Mutating a minibinder against an MmcQ/YjbR family protein

The target was an MmcQ/YjbR family DNA-binding protein from Microbacteriaceae.

Target sequence: MEHPLLFEPGDELVARVRARSLHLPEAVEILTHGRPAFKAGEKGRVFALVGAMMDRSDSVVFKPDPAEDPALRQDARVFIPKYWGASGWLGIDIDRAWPDDADQWTEIGELIETSYRQVALRRQLAVLDAVM

Starting binder sequence: MRMTIEEFFEELERLAEESDDWEEPFDIFFNRYLEHRKESGDDDYEEPDEFASTMAYRFDVMRWRKKNQ

The two are predicted to dock like this:
């Protein structure tokens, strides 16, 4: 790694994204290029990445439901990450006032689950739907 | 895409260092990858999101280095 780490161990923003990611079936956390990411299984696809870029580290990269994409693109917090956008991925800025913004974390959790649904295997989705 | 992933990025970074606009080779190479994947339909190619992740990372690191020289 030829750049500084984006997050210290125990970062509160990362911890909140982790909590909303790791409850999903077979979800695992990895470091990809020094950034926390969550995959739908050890050989699965990434569904959430924390820290879109060094200058925009308080963010999550996710793949939206195509039906929600137009509305999301009009949200001031949402941006198109370089290169990721060509495959339909978006980024969302996270406000670190998280202790006082439960609505933000509910929204982030919903975006993460939706992203999981875009990349997960049918068997993983069946498990998710069964546990409600 | 007949190069290894490492050879691909080595060439990309070399071209970027030689260019007046270092960002342009990144965009050109990414667009070539997208065009090639559409034409091939081959499952042996790296998934677009994984490739995009590596492209974005390499771009971000080079931008950081340019700012900190």

Every structure and outcome described here came from computational prediction, and none was measured.

The first trial made three mutations in the binder's third helix: Glu46 to Gln, Pro48 to Met and Ala56 to Gln. Glu46 had no steady partner, Pro48 grazed target Ser87, and Ala56 just reached target Lys82, Tyr83 and Trp84. Predicted binding was stronger, and this design became the incumbent, the one to build on. Gln46 hydrogen-bonded to the backbone of target Gly44 and lay against Arg45, Met48 met target Ser87, and Gln56 bonded to the backbone of target Ala52 while touching Met53. The added contacts probably helped, though no single mutation could be credited.

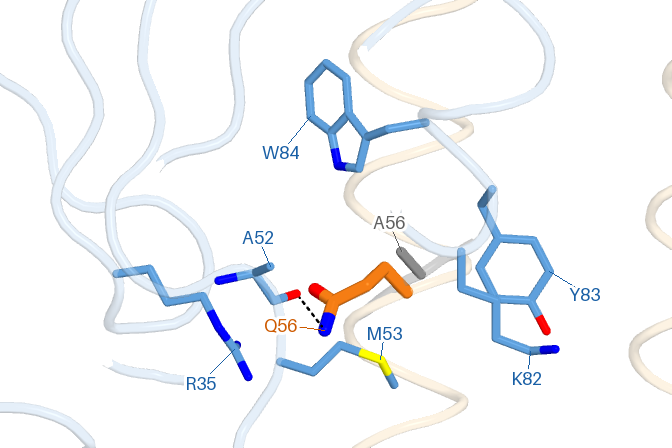
Ala56 to Gln, with the old side chain gray, the new one orange, and target residues including Ala52, Met53 and Tyr83 blue. In every panel, a dashed line is a polar contact in that particular model; a bond that most other predictions lack is treated as absent in the text.

The second trial changed Asp27 to Glu and Phe30 to Leu in the second helix, along with Gln56 to Glu. Asp27 had brushed target Lys82, Phe30 had rested on target Tyr83 and Ala86, and Gln56 had held target Ala52 and Met53. The result was a large predicted loss. The binder could not be placed with confidence, so there were no contacts to explain it.

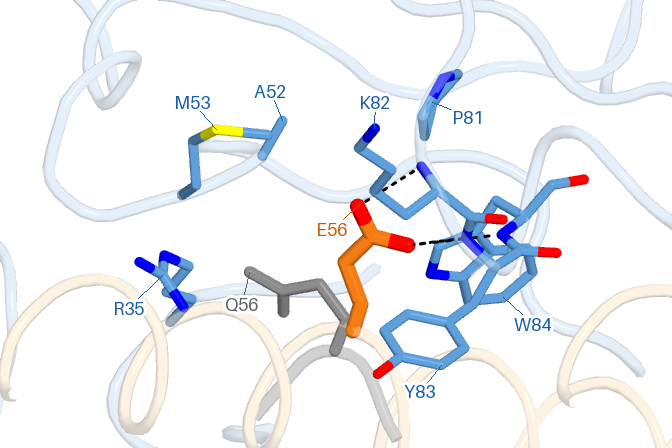
Gln56 to Glu, shown with target Arg35, Ala52, Met53 and Tyr83.

Next came Met55 to Tyr alone, at a third-helix position that leaned on target Tyr83. This design was expected to be a much weaker binder, and again no reliable arrangement of the complex emerged. Methionine is flexible and can mold itself to an aromatic ring, and tyrosine perhaps could not reproduce that fit.

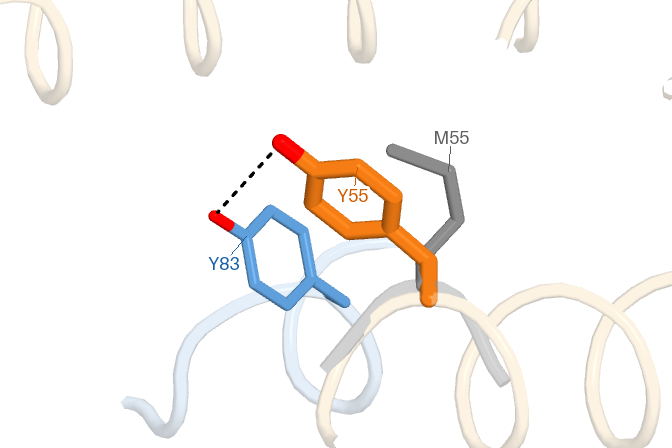
Met55 to Tyr beside target Tyr83.

The fourth trial changed Phe30 to Val, replacing the ring that lay against target Tyr83 and Ala86. Predicted binding was weaker. Valine still touched Tyr83 but no longer reached Ala86, and although new hydrogen bonds formed nearby, contacts with target His3, Pro4 and Ser87 disappeared. The broad, nonpolar face of phenylalanine seemed to cover this patch better.

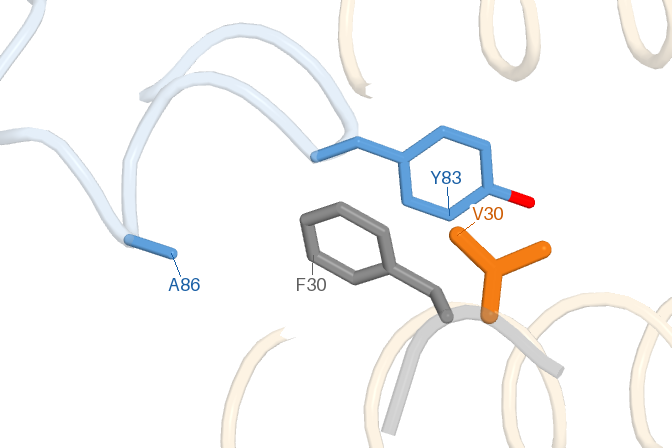
Phe30 to Val beside target Tyr83 and Ala86.

The fifth trial combined Phe30 to His, Thr54 to Ser and Met55 to Tyr. Phe30 and Met55 had both pressed on target Tyr83, while Thr54 skimmed target His33. A large predicted loss followed. His30 kept Tyr83 without Ala86, Ser54 made only glancing contacts, and Tyr55 found no steady partner. Since Tyr55 had been so costly alone, it may have accounted for much of the damage.

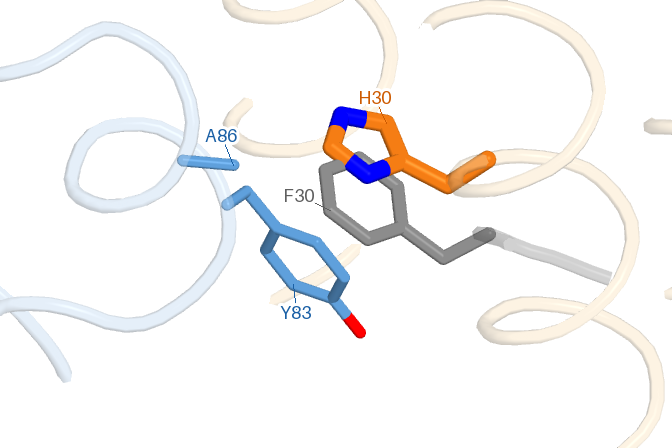
Phe30 to His beside target Tyr83 and Ala86.

The sixth trial made three conservative changes in the third helix: Tyr45 to Trp, Asp49 to Glu and Asp60 to Glu. Tyr45 had lain against target Arg45, Asp49 had formed a salt bridge with that same arginine, and Asp60 had paired with target Arg35 while bonding to the backbone of Met54. Predicted binding was much weaker. All three replacements kept their partners, so the local contacts did not explain it. Contacts with target His3, Pro4 and Ser87 were lost elsewhere, suggesting that the larger side chains may have shifted the helix.

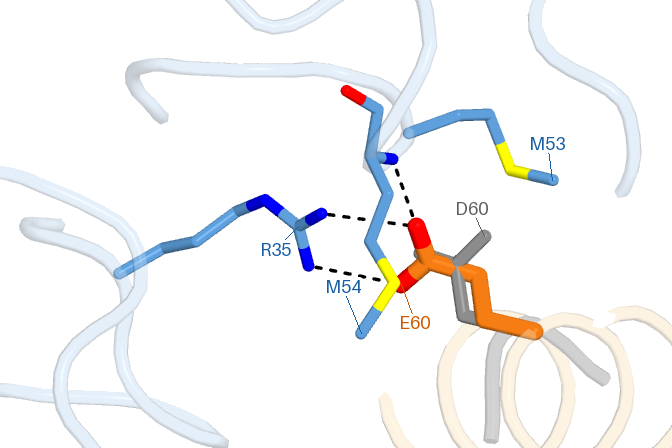
Asp60 to Glu, shown with target Arg35, Met53 and Met54.

In the seventh trial, the mutations were Phe26 to Ile and Tyr57 to Ser. Phe26, on the second helix, had only grazed target Tyr83, whereas Tyr57, on the third, sat against target His3 and His33. The design was expected to be a far weaker binder. Ile26 remained marginal, and Ser57 still touched both histidines, even hydrogen-bonding to His3. Serine offers much less surface than an aromatic ring, which may have mattered, but a contribution from position 26 could not be excluded.

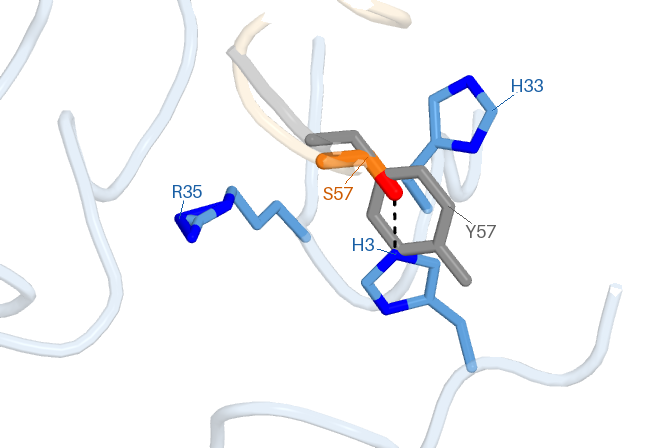
Tyr57 to Ser, shown with target His3, His33 and Arg35.

The eighth trial changed the binder's Ala52 to Leu, where the alanine nestled against target Tyr83 and Trp84. Predicted binding was about the same, and the incumbent stayed. Leucine touched both rings, and the binder gained contacts with target Val46 while giving up some with Met53, Trp84 and Ser87. The extra bulk apparently traded one set of contacts for another.

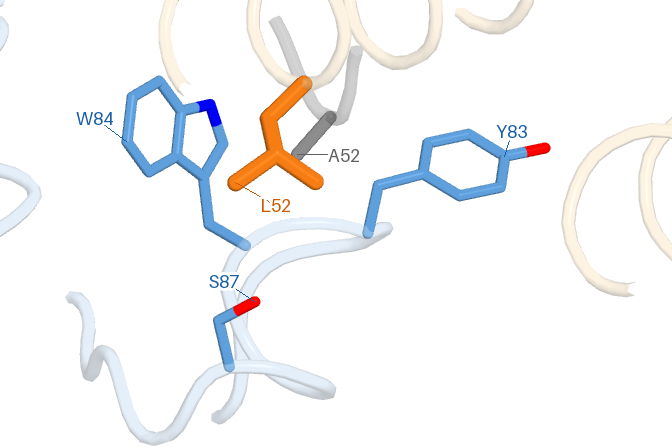
Binder Ala52 to Leu beside target Tyr83, Trp84 and Ser87.

The ninth trial brought together Met55 to Trp, Tyr57 to Ser and Arg63 to Asn. Met55 had touched target Tyr83, Tyr57 had touched target His3 and His33, and Arg63 had formed a salt bridge with target Asp55. The outcome was a predicted loss. Trp55 stayed on Tyr83, Ser57 kept only His33, and Asn63 hydrogen-bonded to Asp55 and touched target Met53. Reduced packing at the histidines and the missing charge pair were both plausible causes.

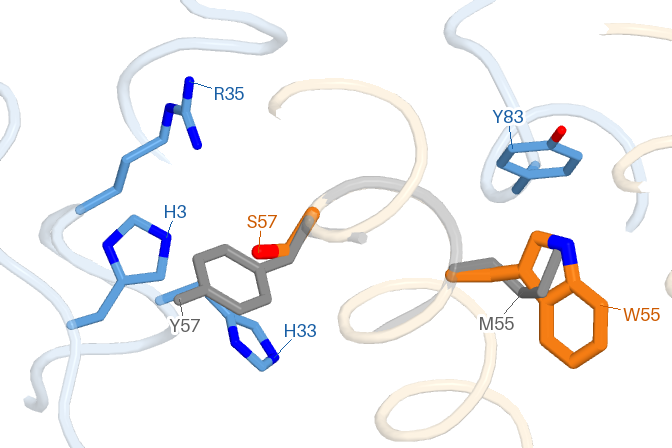
Tyr57 to Ser and Met55 to Trp, with target His3, His33, Arg35 and Tyr83.

The tenth trial changed Phe26 to Leu, Phe30 to Leu and Gln56 to Phe. Both phenylalanines had been near target Tyr83, with Phe30 the closer partner, and Gln56 had bonded to the backbone of target Ala52. Predicted binding was far weaker, and the complex had no dependable structure. Both designs containing Leu30 had now ended this way, which cast suspicion on it without isolating it.

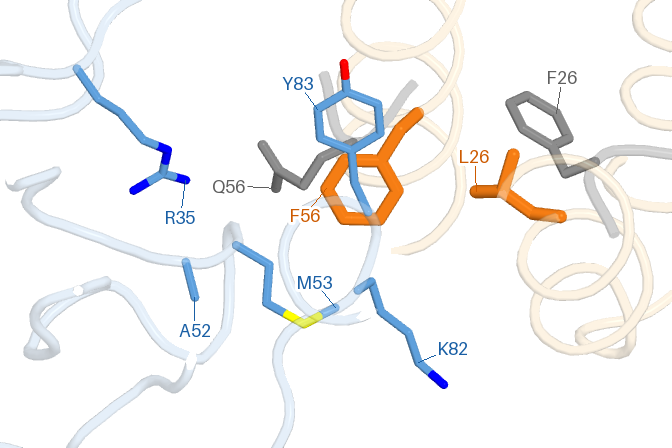
Gln56 to Phe and Phe26 to Leu, with target Ala52, Met53 and Tyr83.

The eleventh trial introduced Tyr45 to Glu, Asp49 to Tyr and Ser53 to Met. Tyr45 and Asp49 had both engaged target Arg45, and Ser53 had hydrogen-bonded to target Thr32 beside Trp84. This gave a large predicted loss. Glu45 paired with target Lys63, Tyr49 settled on target Val46 and Trp89, and the binder's Met53 touched target Thr32 and Trp84 without a hydrogen bond. Exchanging two small polar side chains for bulky ones, and losing the bridge to Arg45, probably contributed.

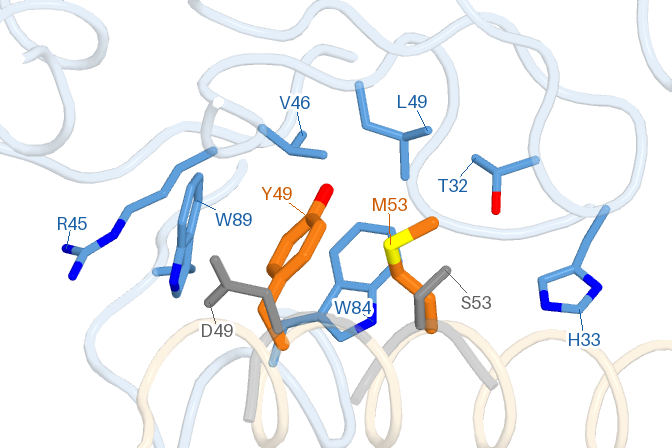
Asp49 to Tyr and Ser53 to Met, with target Thr32, Arg45, Val46, Trp84 and Trp89.

The twelfth trial made Tyr45 to Glu by itself, replacing the ring that rested on target Arg45. The design was expected to be a stronger binder and became the incumbent. Glu45 stayed against the arginine and added a salt bridge, while binder Asp49 gained packing and a hydrogen bond with target Trp89. A flexible polar side chain may have suited this spot better than a ring. The result also pointed to the changes at 49 and 53 as the trouble in the previous trial: a useful mutation can be hidden by its companions.

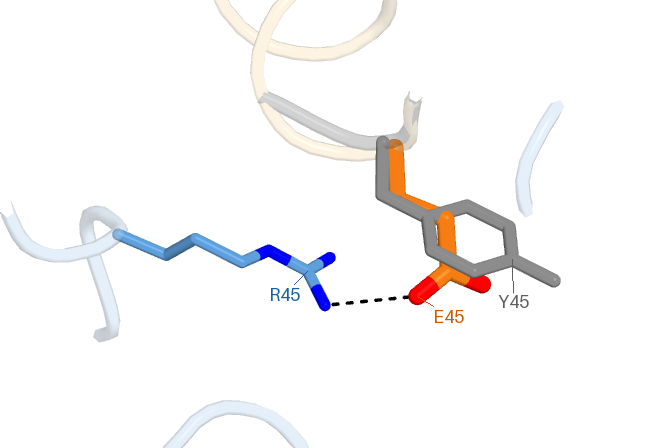
Binder Tyr45 to Glu beside target Arg45.

With Glu45 in place, the thirteenth trial changed Phe30 to Tyr, Ser53 to His and Phe59 to Ile. On the target, Phe30 had covered Tyr83 and Ala86, Ser53 had touched Trp84, and Phe59 had lain across Lys82 and Tyr83. Predicted binding was much weaker. Yet Tyr30 bonded to the backbone of Tyr83, His53 reached target Thr32, His33, Leu49 and Trp84, Ile59 kept its partners, and new salt bridges formed to Lys82. Some packing was lost, including that on Ala86, but the contacts gave no clear explanation for so large a drop.

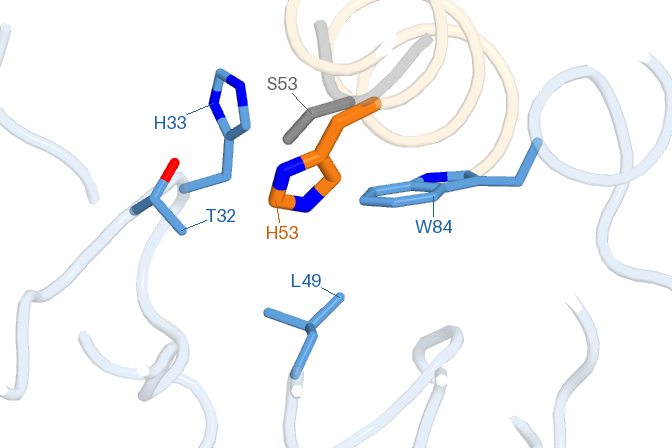
Ser53 to His among target Thr32, His33, Leu49 and Trp84.

The fourteenth trial paired Ser53 to Asp with Gln56 to Val. Ser53 had sat against target Trp84, while Gln56 had hydrogen-bonded to target Arg35 and the Ala52 backbone and touched Met53 and Tyr83. There was a predicted gain, and both mutations passed into the incumbent. Asp53 kept Trp84, hydrogen-bonded to target Thr32 and formed a salt bridge with Arg35, which binder Asp60 relinquished. Val56 fitted against target Arg35, Met53 and Tyr83. A better-placed charge beside a compact nonpolar group may have outweighed the glutamine's hydrogen bonds, though the two mutations were not tested separately.

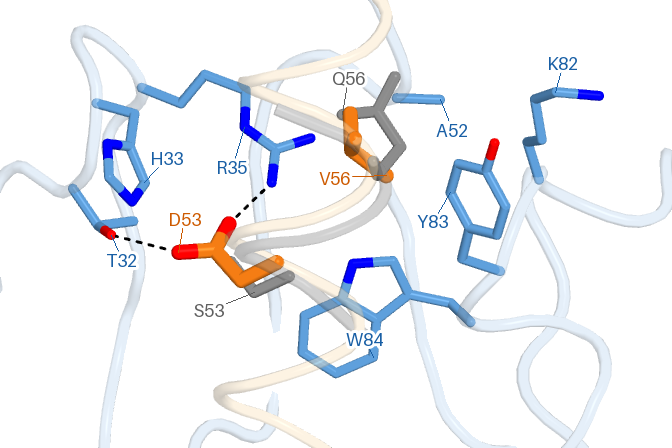
Gln56 to Val and Ser53 to Asp, with target Thr32, Arg35, Tyr83 and Trp84.

The fifteenth trial changed Asp49 to Glu and Trp64 to Glu. Asp49 had bridged to target Arg45 beside Trp84 and Trp89, and Trp64, late in the third helix, had covered target His3, Pro4 and Met54. Predicted binding was essentially unchanged, so neither was kept. Glu49 preserved the aspartate's contacts, while Glu64 retained only Met54. Either acid seemed acceptable at 49, and the tryptophan appeared less important than its contacts suggested, unless the two effects had cancelled.

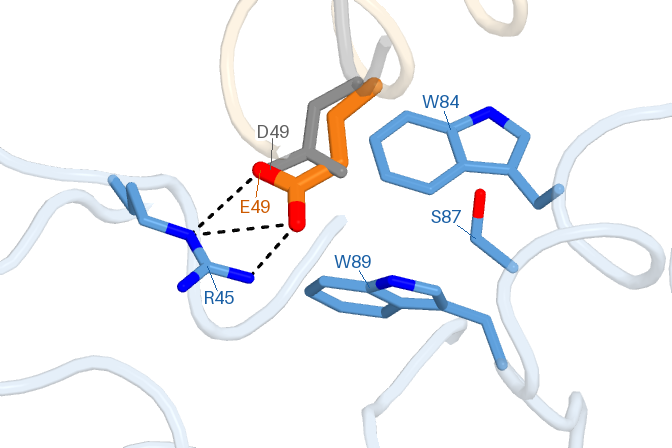
Asp49 to Glu, shown with target Arg45, Trp84 and Trp89.

In the sixteenth trial, the mutations were Phe59 to His and Asp60 to His. Phe59 had rested on target Met53, Lys82 and Tyr83, and Asp60 had touched target Met53 and Met54, bonding to the latter's backbone. The design was expected to be a much weaker binder. His59 kept its neighbors and added a hydrogen bond to Tyr83, but His60 lost both Met53 and the backbone bond. That loss, or the more polar ring at 59, could have been responsible.

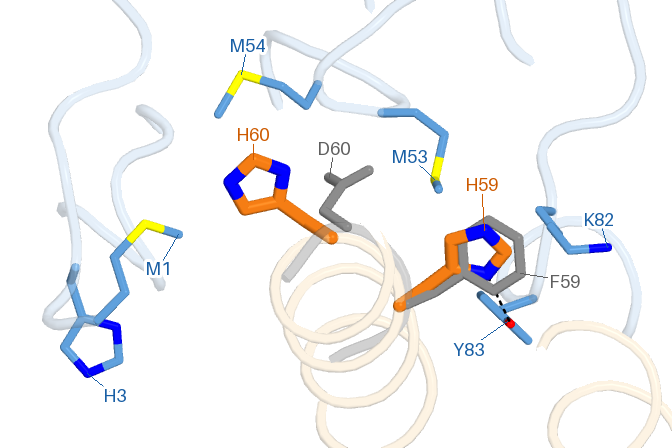
Phe59 to His and Asp60 to His, with target Met53, Met54, Lys82 and Tyr83.

The seventeenth trial changed only Asp49 to Pro, at the acid that paired with target Arg45 and touched Trp84 and Trp89. Predicted binding was weaker. Proline kept both tryptophans but could not form the salt bridge, and nearby, binder Glu45 lost its packing on Arg45 and binder Gln46 its bond to target Gly44. The missing charge was a likely cause, perhaps compounded by proline's constraint on the backbone.

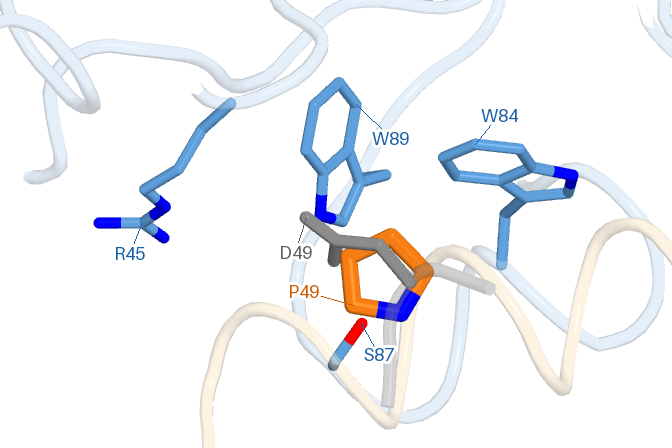
Asp49 to Pro, shown with target Arg45, Trp84 and Trp89.

The eighteenth trial reversed a charge with Glu45 to Arg, where the glutamate had lain along target Arg45 in a salt bridge. Predicted binding was about the same, and the incumbent was retained. The binder's new arginine still rested against the target's, despite their like charges. The earlier predicted gain at this position therefore probably owed less to the salt bridge than to replacing tyrosine with a flexible polar residue.

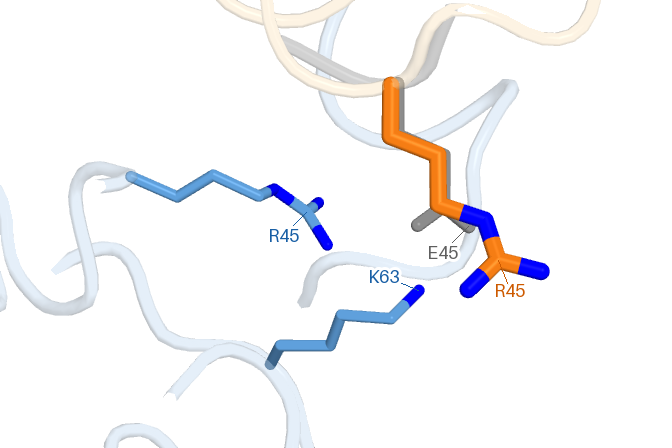
Binder Glu45 to Arg, shown with target Arg45 and Lys63.

The best design overall was the incumbent from the fourteenth trial. It differed from the start by Glu45, Gln46, Met48, Asp53 and Val56, and was expected to be a far stronger binder.

Final binder sequence: MRMTIEEFFEELERLAEESDDWEEPFDIFFNRYLEHRKESGDDDEQEMDEFADTMVYRFDVMRWRKKNQ

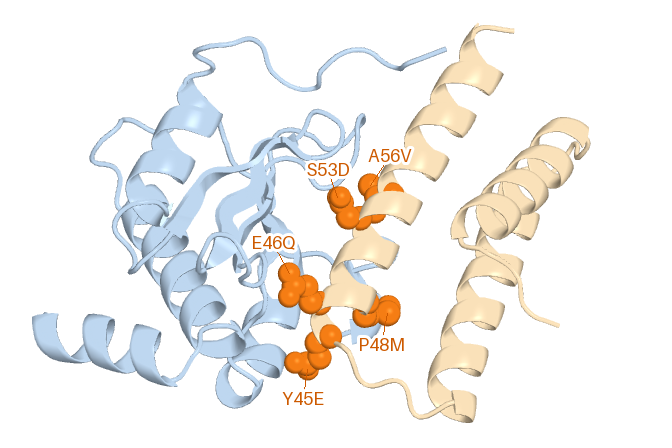
The whole final complex, with the target pale blue, the binder pale orange, and side chains that differ from the start as orange spheres.

So what did this target want? The predictions favored a binder whose third helix carried most of the interface, surrounding target Tyr83 with nonpolar side chains: Met55, a compact Val56, Phe59, and alanine or leucine at 52, joined by Phe30 from the second helix. They favored acids facing the target's arginines, with aspartate or glutamate at 49 for Arg45, and aspartate at 53, introduced together with Val56, for Arg35 and Thr32. The best design also kept Gln46 and Asp60 bonded to the target's backbone, Tyr57 against target His3 and His33, and Arg63 paired with target Asp55, although these were only ever changed alongside other positions. Position 45 accepted a flexible side chain of either charge, and position 64 appeared tolerant.

The changes most clearly disfavored were tyrosine at 55, valine at 30 and proline at 49, each a predicted loss on its own. Every combination that replaced Phe30, Tyr57, Phe59 or Asp60, or put a bulky residue at 53, also weakened predicted binding, even when it created new hydrogen bonds or salt bridges.